# Antibody Variants Against a Bacterial Nucleotidyltransferase Domain-Containing Protein

Target (nucleotidyltransferase domain-containing protein, Bacteria; its residues carry no prefix in the text): MPLPNLNHEGELPEGIHPATIDEVVAQFGSGTEQRVVVTERLKHIYQLAKETGHLQRLLIFGSYITAKPKPNDIDVVIIFDDDFDIAACTEDIERLLTHQQTENEFGASIFWIRPSLLFLETLEEFVEGWQVKRDGTRRGIIEVRK

Starting antibody Fv (H: heavy chain, L: light chain, each numbered sequentially from its first residue): VH: QVQLQESGPGLVAPSQSLSITCTVSGFSLSSTHMNWVRQPPGKGLEWLGMIYDDGSTSYNSALKSRLSISKDNSKSQVFLKMNSLHTDDTARYYCARFKQPRRSYWGQGTTLTVSS VL: DIVLTQSPASLSASVGETVTITCRASGNILFLLAWYQQKQGKSPQLLVYYASNLGDGVPSRFSGSGSGTQYSLKINSLQPDDFGSYYCQHFYNLPLTFGGGTKLEIK

Structure prediction before any mutation:
């Protein structure tokens, strides 16, 4: 199903919207130099996550998937399978996954988990909860599909 | 209206067993994780264990040999059992749903005193 | 087991002040940390989940931050209702340990 149009607030309507990387790039990947840069970061993150062999789901949230002309970074949630071991990763993947707060180095906010780490809530609750912004208002998010 | 309420024996002798029931309303136990936490008088919080939506359990390893958590989804009840009580087990015992979607739900707790 | 070390253990402050409470984890817990407020004689209540997300109904003068092993709870412009105890808890692995707590008292 194609991505819906942004609403009057410049956001995706509430829901978890499946899209391929190409569909995401088509809708959000241009218009400013900053969007081109952030898009290359998204592609890089997706490629590294796939290279682990353990990627189950990837969610995109935050200003990149809004009408904001110059989003500062890419915001993602990565769900690996329970066999994933960060200590077994290449240095590039380990740096990516441990530098989630160092925005200047990667320009990204990366949250990652395995389902067995979900002690606070169920997996369904965790995924759906990313529609809630820090201030409590809600909007749509994207789930990357193959 | 989500509610959690613990009920237990209040006073128990050392070496005996504890059984506490958490009765919930306003949500289904089959779709959430539930936790047990205790707090000794004037002290901090200690996580005891949890029961997952599917009925599987995980326990604090320091207490695992003495703990059992179970539930009855149809009765909306979660059960904590603890064997071989010590006076150090004196505490307020809470059942809790740590998050859904953006708030926690805790019972008011029930006090257990272990004394001869 | 992951140990959460809260600092300070107790704190006296006046209404209108800004305070910061810290929680240091003995190992990386990613972002899997929550903050709770507990008032005397009451159950704990969620303030912050996943390090920085405010719980429902929590005033915006509360904020959480941190990642890895270092986390903070900041309370701007203290109100009378904010005095009580504060606990962090991690959700990275079992057991789901709490910090030792911080008691915030009126000066």

All structures and binding outcomes on this page are computed estimates, not measurements, and would need experimental confirmation.

## 1. H:K99→R

The first variant changed H:K99, in CDR-H3, to arginine. In the template, this lysine lay against L120 and E121 and formed a salt bridge with E121.

Predicted affinity decreased, and the template was kept. The new H:R99 made only light contact with E121 and G129, and the salt bridge was gone from the model. Arginine is also positively charged, so charge alone was probably not enough here. The longer, bulkier head group may have fitted less well beside E121.

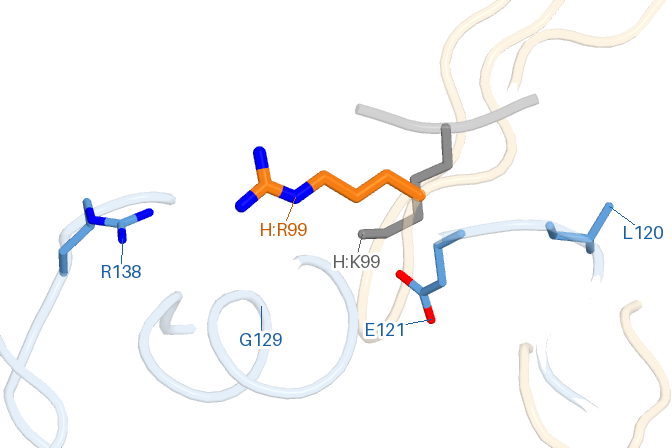
Close-up of H:K99→R with target residues L120, E121, G129 and R138; the old side chain is gray, the new one orange and the target's residues blue. Each close-up shows one of several predicted models, with close polar atoms joined by dashes; the text follows the consensus of the predictions, so the two can differ.

## 2. H:H33→F with L:Y50→Q

This variant carried two replacements, one in each chain. H:H33, in CDR-H1, hydrogen-bonded to the backbone of E121 and rested against E121 and T122. L:Y50, in CDR-L2, covered L120, E121 and F126 and also hydrogen-bonded to E121.

The pair was predicted to bind much worse, so neither replacement was carried forward. Neither new side chain could be placed reliably in the model, so its contacts cannot be described. Phenylalanine cannot make histidine's side-chain hydrogen bond, and glutamine lacks tyrosine's aromatic ring. Either loss could have contributed, and this variant does not separate them.

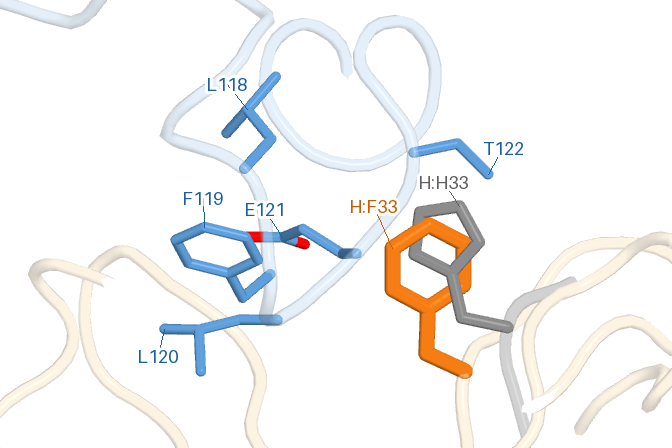
Close-up of H:H33→F with target residues L118, F119, L120, E121 and T122.

## 3. L:Y92→E

Next, L:Y92 in CDR-L3 was changed to glutamate. The tyrosine sat at the edge of the interface, in slight contact with L117 and F119.

The modelled interface deteriorated, and the template did not change. The glutamate kept the same slight contacts, so the contact pattern does not account for the drop. One possible reason is that a negative charge is poorly suited to a site beside hydrophobic L117 and F119.

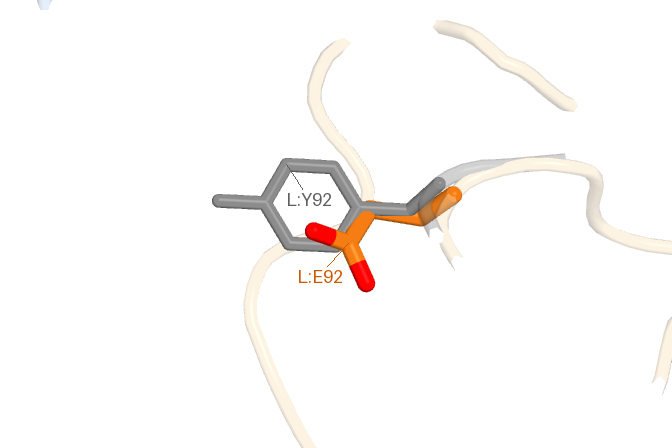
Close-up of L:Y92→E, with no target residue close enough to be drawn.

## 4. H:K99→F

H:K99 was varied again, this time to phenylalanine. The template lysine still had its contacts with L120 and E121 and its salt bridge with E121.

This variant ranked far lower in predicted binding and was not adopted. H:F99 still lay against both L120 and E121, but it could not form the salt bridge. L:Y50 also lost its contact with L120. The likely reason is the missing positive charge opposite E121, which an aromatic ring does not replace.

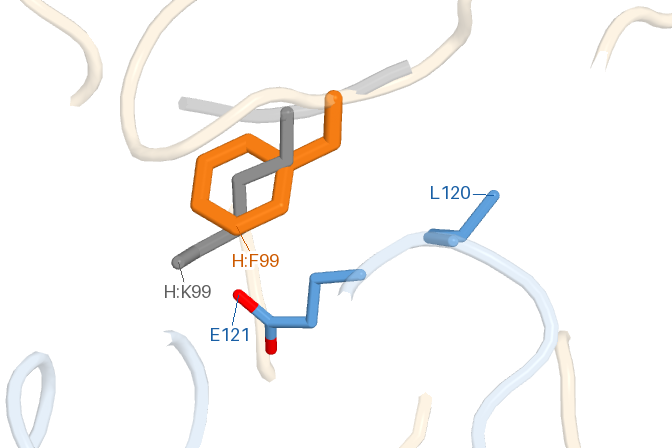
Close-up of H:K99→F with target residues L120 and E121.

## 5. H:S31→W

H:S31, in CDR-H1, was replaced with tryptophan. The small serine had only marginal contact with T122 and E125.

Predicted affinity fell sharply, leaving the template as it was. Despite its size, the tryptophan gained no firm contact and touched the same two residues just as lightly. Elsewhere, H:K99 no longer lay against E121. The bulk of the new side chain may have disturbed its surroundings, but the contacts only partly explain so large a drop.

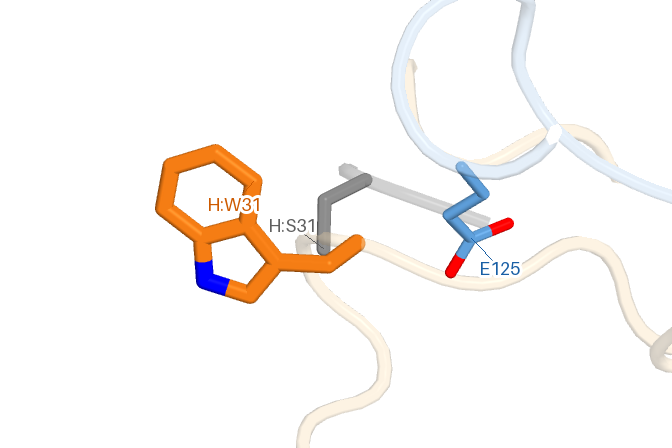
Close-up of H:S31→W with target residue E125.

## 6. L:N93→F

In CDR-L3, L:N93 was changed to phenylalanine. The asparagine had been only in passing contact with F119.

The variant was predicted to bind far worse, and the replacement was dropped. The phenylalanine had no reliable position in the model, so there are no contacts to interpret. F119 is itself aromatic and hydrophobic, yet adding another aromatic side chain here did not help. Lack of room for the larger group is one possibility.

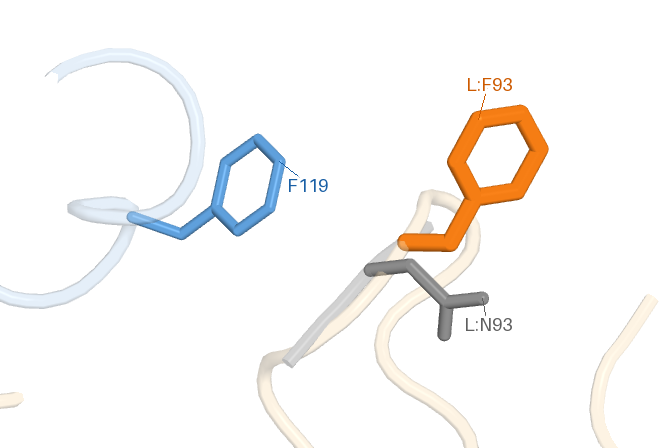
Close-up of L:N93→F with target residue F119.

## 7. H:Y52→W

H:Y52, in CDR-H2, was replaced with tryptophan. The tyrosine had been close to F119 without making substantial contact.

The modelled interface improved, and H:W52 became part of the template. The tryptophan now lay firmly against F119, probably because its larger aromatic surface suits that hydrophobic residue. Other contacts shifted too. H:T32 gained a hydrogen bond to E125, H:R102 gained one to the backbone of V132, and L:Y50 reached F111. In exchange, H:M50 lost its contact with F119, L:L30 lost W112 and L:Y50 lost F126.

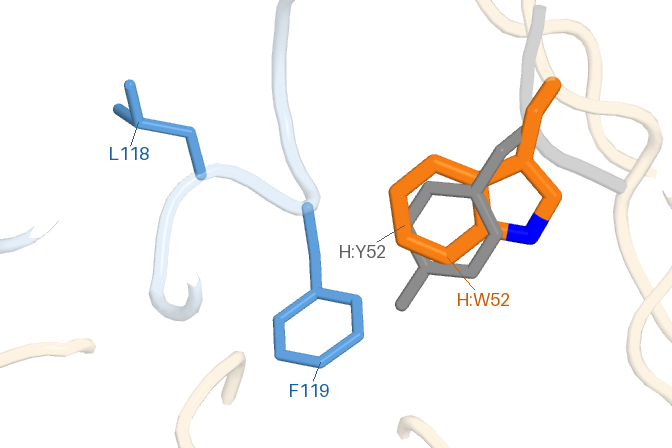
Close-up of H:Y52→W with target residues L118 and F119.

## 8. H:K99→R with L:L32→F

On the new template, arginine at H:99 was combined with a replacement in CDR-L1, L:L32→F. H:K99 lay against L120 and E121 and held its salt bridge with E121, while L:L32 rested on L117.

Predicted affinity dropped by a large margin, and the template stayed in place. H:R99 only grazed L120 and E121 and made no salt bridge. L:F32 moved from L117 to I113. H:H33 and H:M50 gained contact with F119, and L:L30 regained W112, but L:F91 lost F119. The weakened pairing with E121 is a plausible factor, though the effect of L:F32 cannot be separated from it.

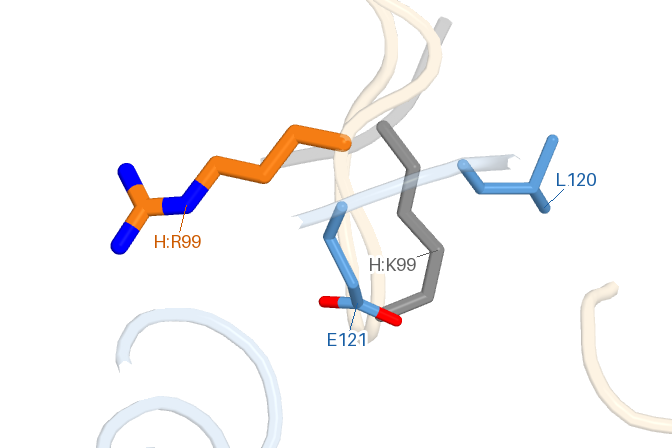
Close-up of H:K99→R with target residues L120 and E121.

## 9. L:N53→Y with L:D56→W

Two CDR-L2 residues were changed together. L:N53 was in faint contact with F111, and L:D56 was in similarly faint contact with R134.

This variant ranked higher in predicted binding, and both replacements entered the template. L:Y53 lay against F111 and W130, while L:W56 covered D135 and G136. The gain probably reflects greater contact area, including aromatic side chains meeting aromatic target residues at L:53. Because the two changes were made together, their separate contributions are unknown.

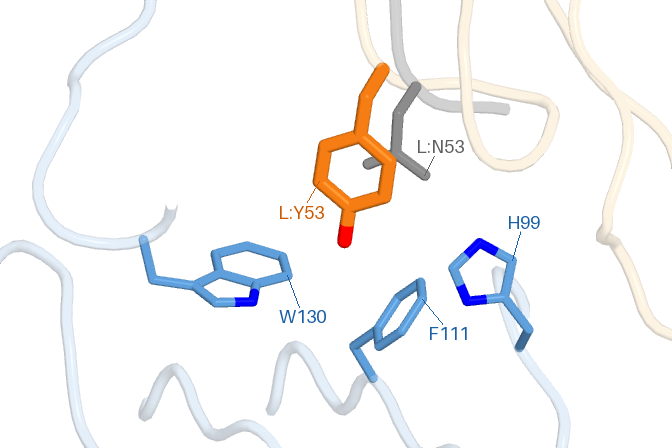
Close-up of L:N53→Y with target residues H99, F111 and W130.

## 10. H:Q100→H

H:Q100, in CDR-H3, was changed to histidine. In the current template, the glutamine was only loosely in contact with E125.

Predicted affinity was essentially unchanged, and the template was retained. The histidine touched E125 just as loosely. L:F31 gained contact with Q101, while H:T32 lost its hydrogen bond to E125. Exchanging one polar side chain for another at a weak contact would be expected to matter little.

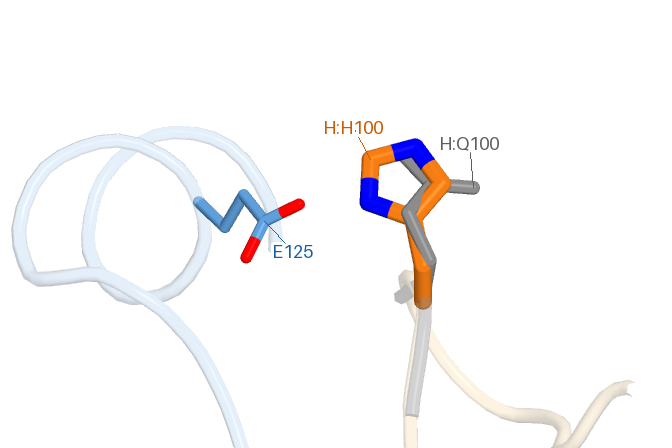
Close-up of H:Q100→H with target residue E125.

## 11. L:Y50→I

L:Y50, in CDR-L2, was replaced on its own, with isoleucine. The tyrosine lay against F111, L120 and F126 and hydrogen-bonded to E121.

The variant was predicted to bind far worse and was set aside. L:I50 kept F111 and gained W130, but lost L120, F126 and the hydrogen bond. L:F31 also lost F111. Two new hydrogen bonds, from L:Y49 to E121 and between the backbones of L:G57 and R134, did not offset the change. Isoleucine has neither an aromatic ring nor a hydroxyl group, and the site appears to use both.

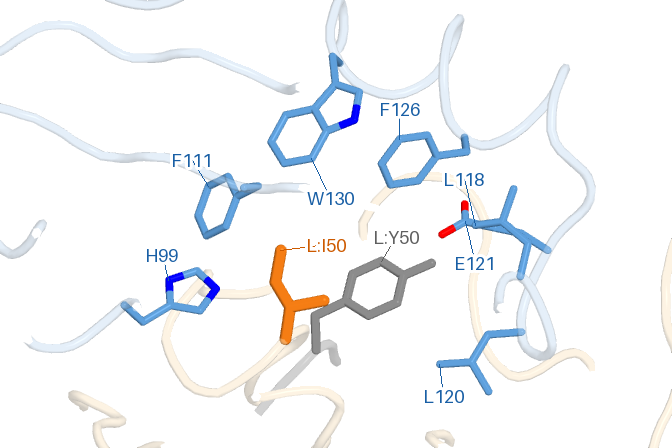
Close-up of L:Y50→I with target residues H99, F111, L118, L120, E121, F126 and W130.

## 12. H:K99→R

Arginine at H:99 was tested alone on the current template. The lysine again lay against L120 and E121 and formed a salt bridge with E121.

Predicted affinity decreased, so lysine remained. This time H:R99 kept every one of those contacts, including the salt bridge. The listed contacts therefore do not explain the result; a subtler difference in fit is possible.

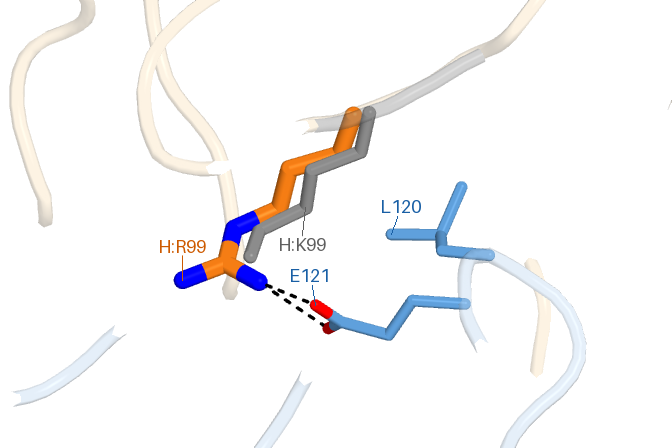
Close-up of H:K99→R with target residues L120 and E121.

## 13. H:S30→T

H:S30, in CDR-H1, was changed to threonine. The serine had no steady contact with the target.

The variant ranked about level with the template in predicted binding, and serine was kept. Threonine made no steady contact either. A small, conservative change away from the target would be expected to have little effect.

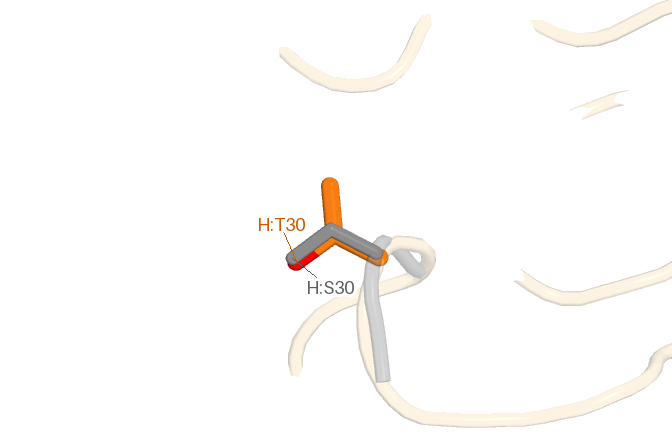
Close-up of H:S30→T, with no target residue close enough to be drawn.

## 14. H:R102→N with L:Y53→N

This variant paired a CDR-H3 replacement with one in CDR-L2. H:R102 hydrogen-bonded to the backbone of V132 and lay along V132, K133 and R134. L:Y53 rested against F111 and W130.

The modelled interface deteriorated, and neither replacement was adopted. H:N102 hydrogen-bonded to the backbone of K133 instead, while L:N53 was left with only a faint contact with F111. Losing the aromatic contact at L:53 may have contributed, but the pair alone cannot show which change mattered.

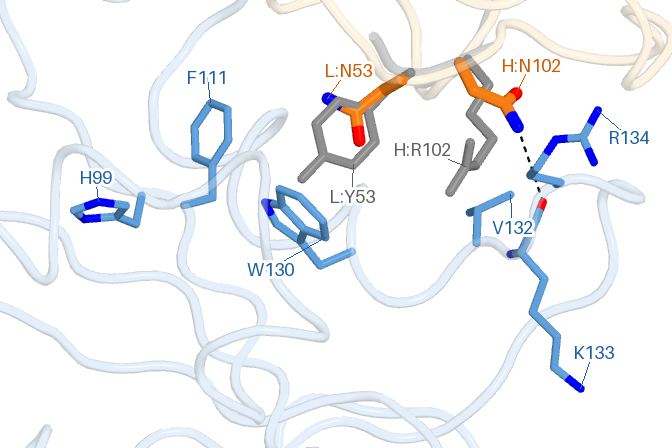
Close-up of H:R102→N and L:Y53→N with target residues H99, F111, W130, V132, K133 and R134.

## 15. H:R102→N

Here H:R102→N was tested without the light-chain change. The arginine had the same hydrogen bond and contacts with V132, K133 and R134 as before.

Predicted affinity held steady, and the template was not changed. H:N102 made only slight contact with the three residues, so the arginine's more extensive contacts seem to add little. Its positive charge sits near K133 and R134, which are also positive, and this may limit its value. The result suggests that the drop in the paired variant depended on L:Y53→N, although that replacement was never tested alone.

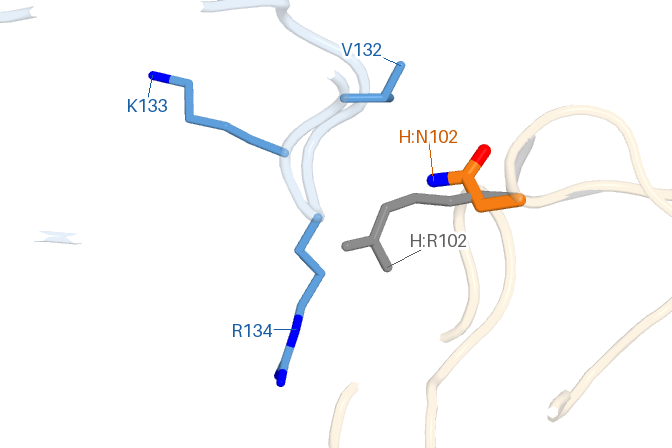
Close-up of H:R102→N with target residues V132, K133 and R134.

## Final design

The best design carried H:Y52→W, L:N53→Y and L:D56→W, and was predicted to bind far better than the starting antibody.

Final antibody Fv: VH: QVQLQESGPGLVAPSQSLSITCTVSGFSLSSTHMNWVRQPPGKGLEWLGMIWDDGSTSYNSALKSRLSISKDNSKSQVFLKMNSLHTDDTARYYCARFKQPRRSYWGQGTTLTVSS VL: DIVLTQSPASLSASVGETVTITCRASGNILFLLAWYQQKQGKSPQLLVYYASYLGWGVPSRFSGSGSGTQYSLKINSLQPDDFGSYYCQHFYNLPLTFGGGTKLEIK

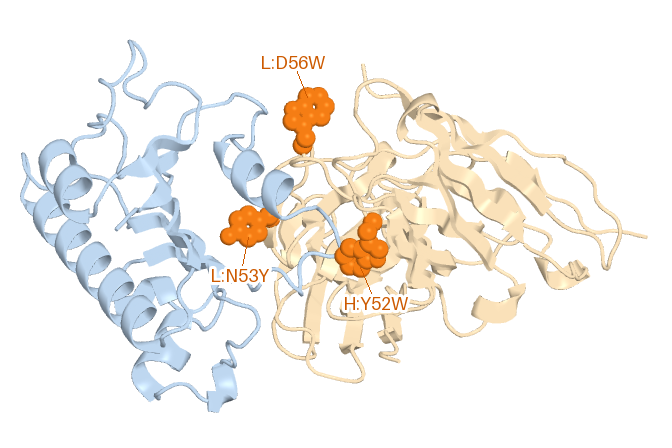
The whole final complex, with the target pale blue, the binder pale orange and the side chains that differ from the start shown as orange spheres.

## What this target wants from a binder

The predictions favor a positive charge facing E121, and specifically lysine at H:99. Arginine there ranked lower even when it kept the salt bridge, and phenylalanine did much worse. L:Y50 also appears central, since isoleucine was strongly disfavored. Glutamine was too, though only alongside a change at H:H33, whose own importance remains unresolved.

The hydrophobic and aromatic parts of the site favor broad aromatic side chains in particular places: tryptophan at H:52 against F119, and probably tyrosine at L:53 against F111 and W130. Tryptophan at L:56, over D135 and G136, came in with L:Y53, so its own value is uncertain.

Aromatic bulk is not a general remedy. Large aromatic residues at H:31 and L:93 were strongly disfavored, as was glutamate, more moderately, at L:92 near L117 and F119. H:S30, H:Q100 and H:R102 tolerated the single replacements tried, so they look less critical. In the final model, H:R97 also forms a salt bridge with E125, and L:F91, L:L94 and L:L96 lie against F119. None of these four was varied, so keeping them is a cautious choice, not a tested rule.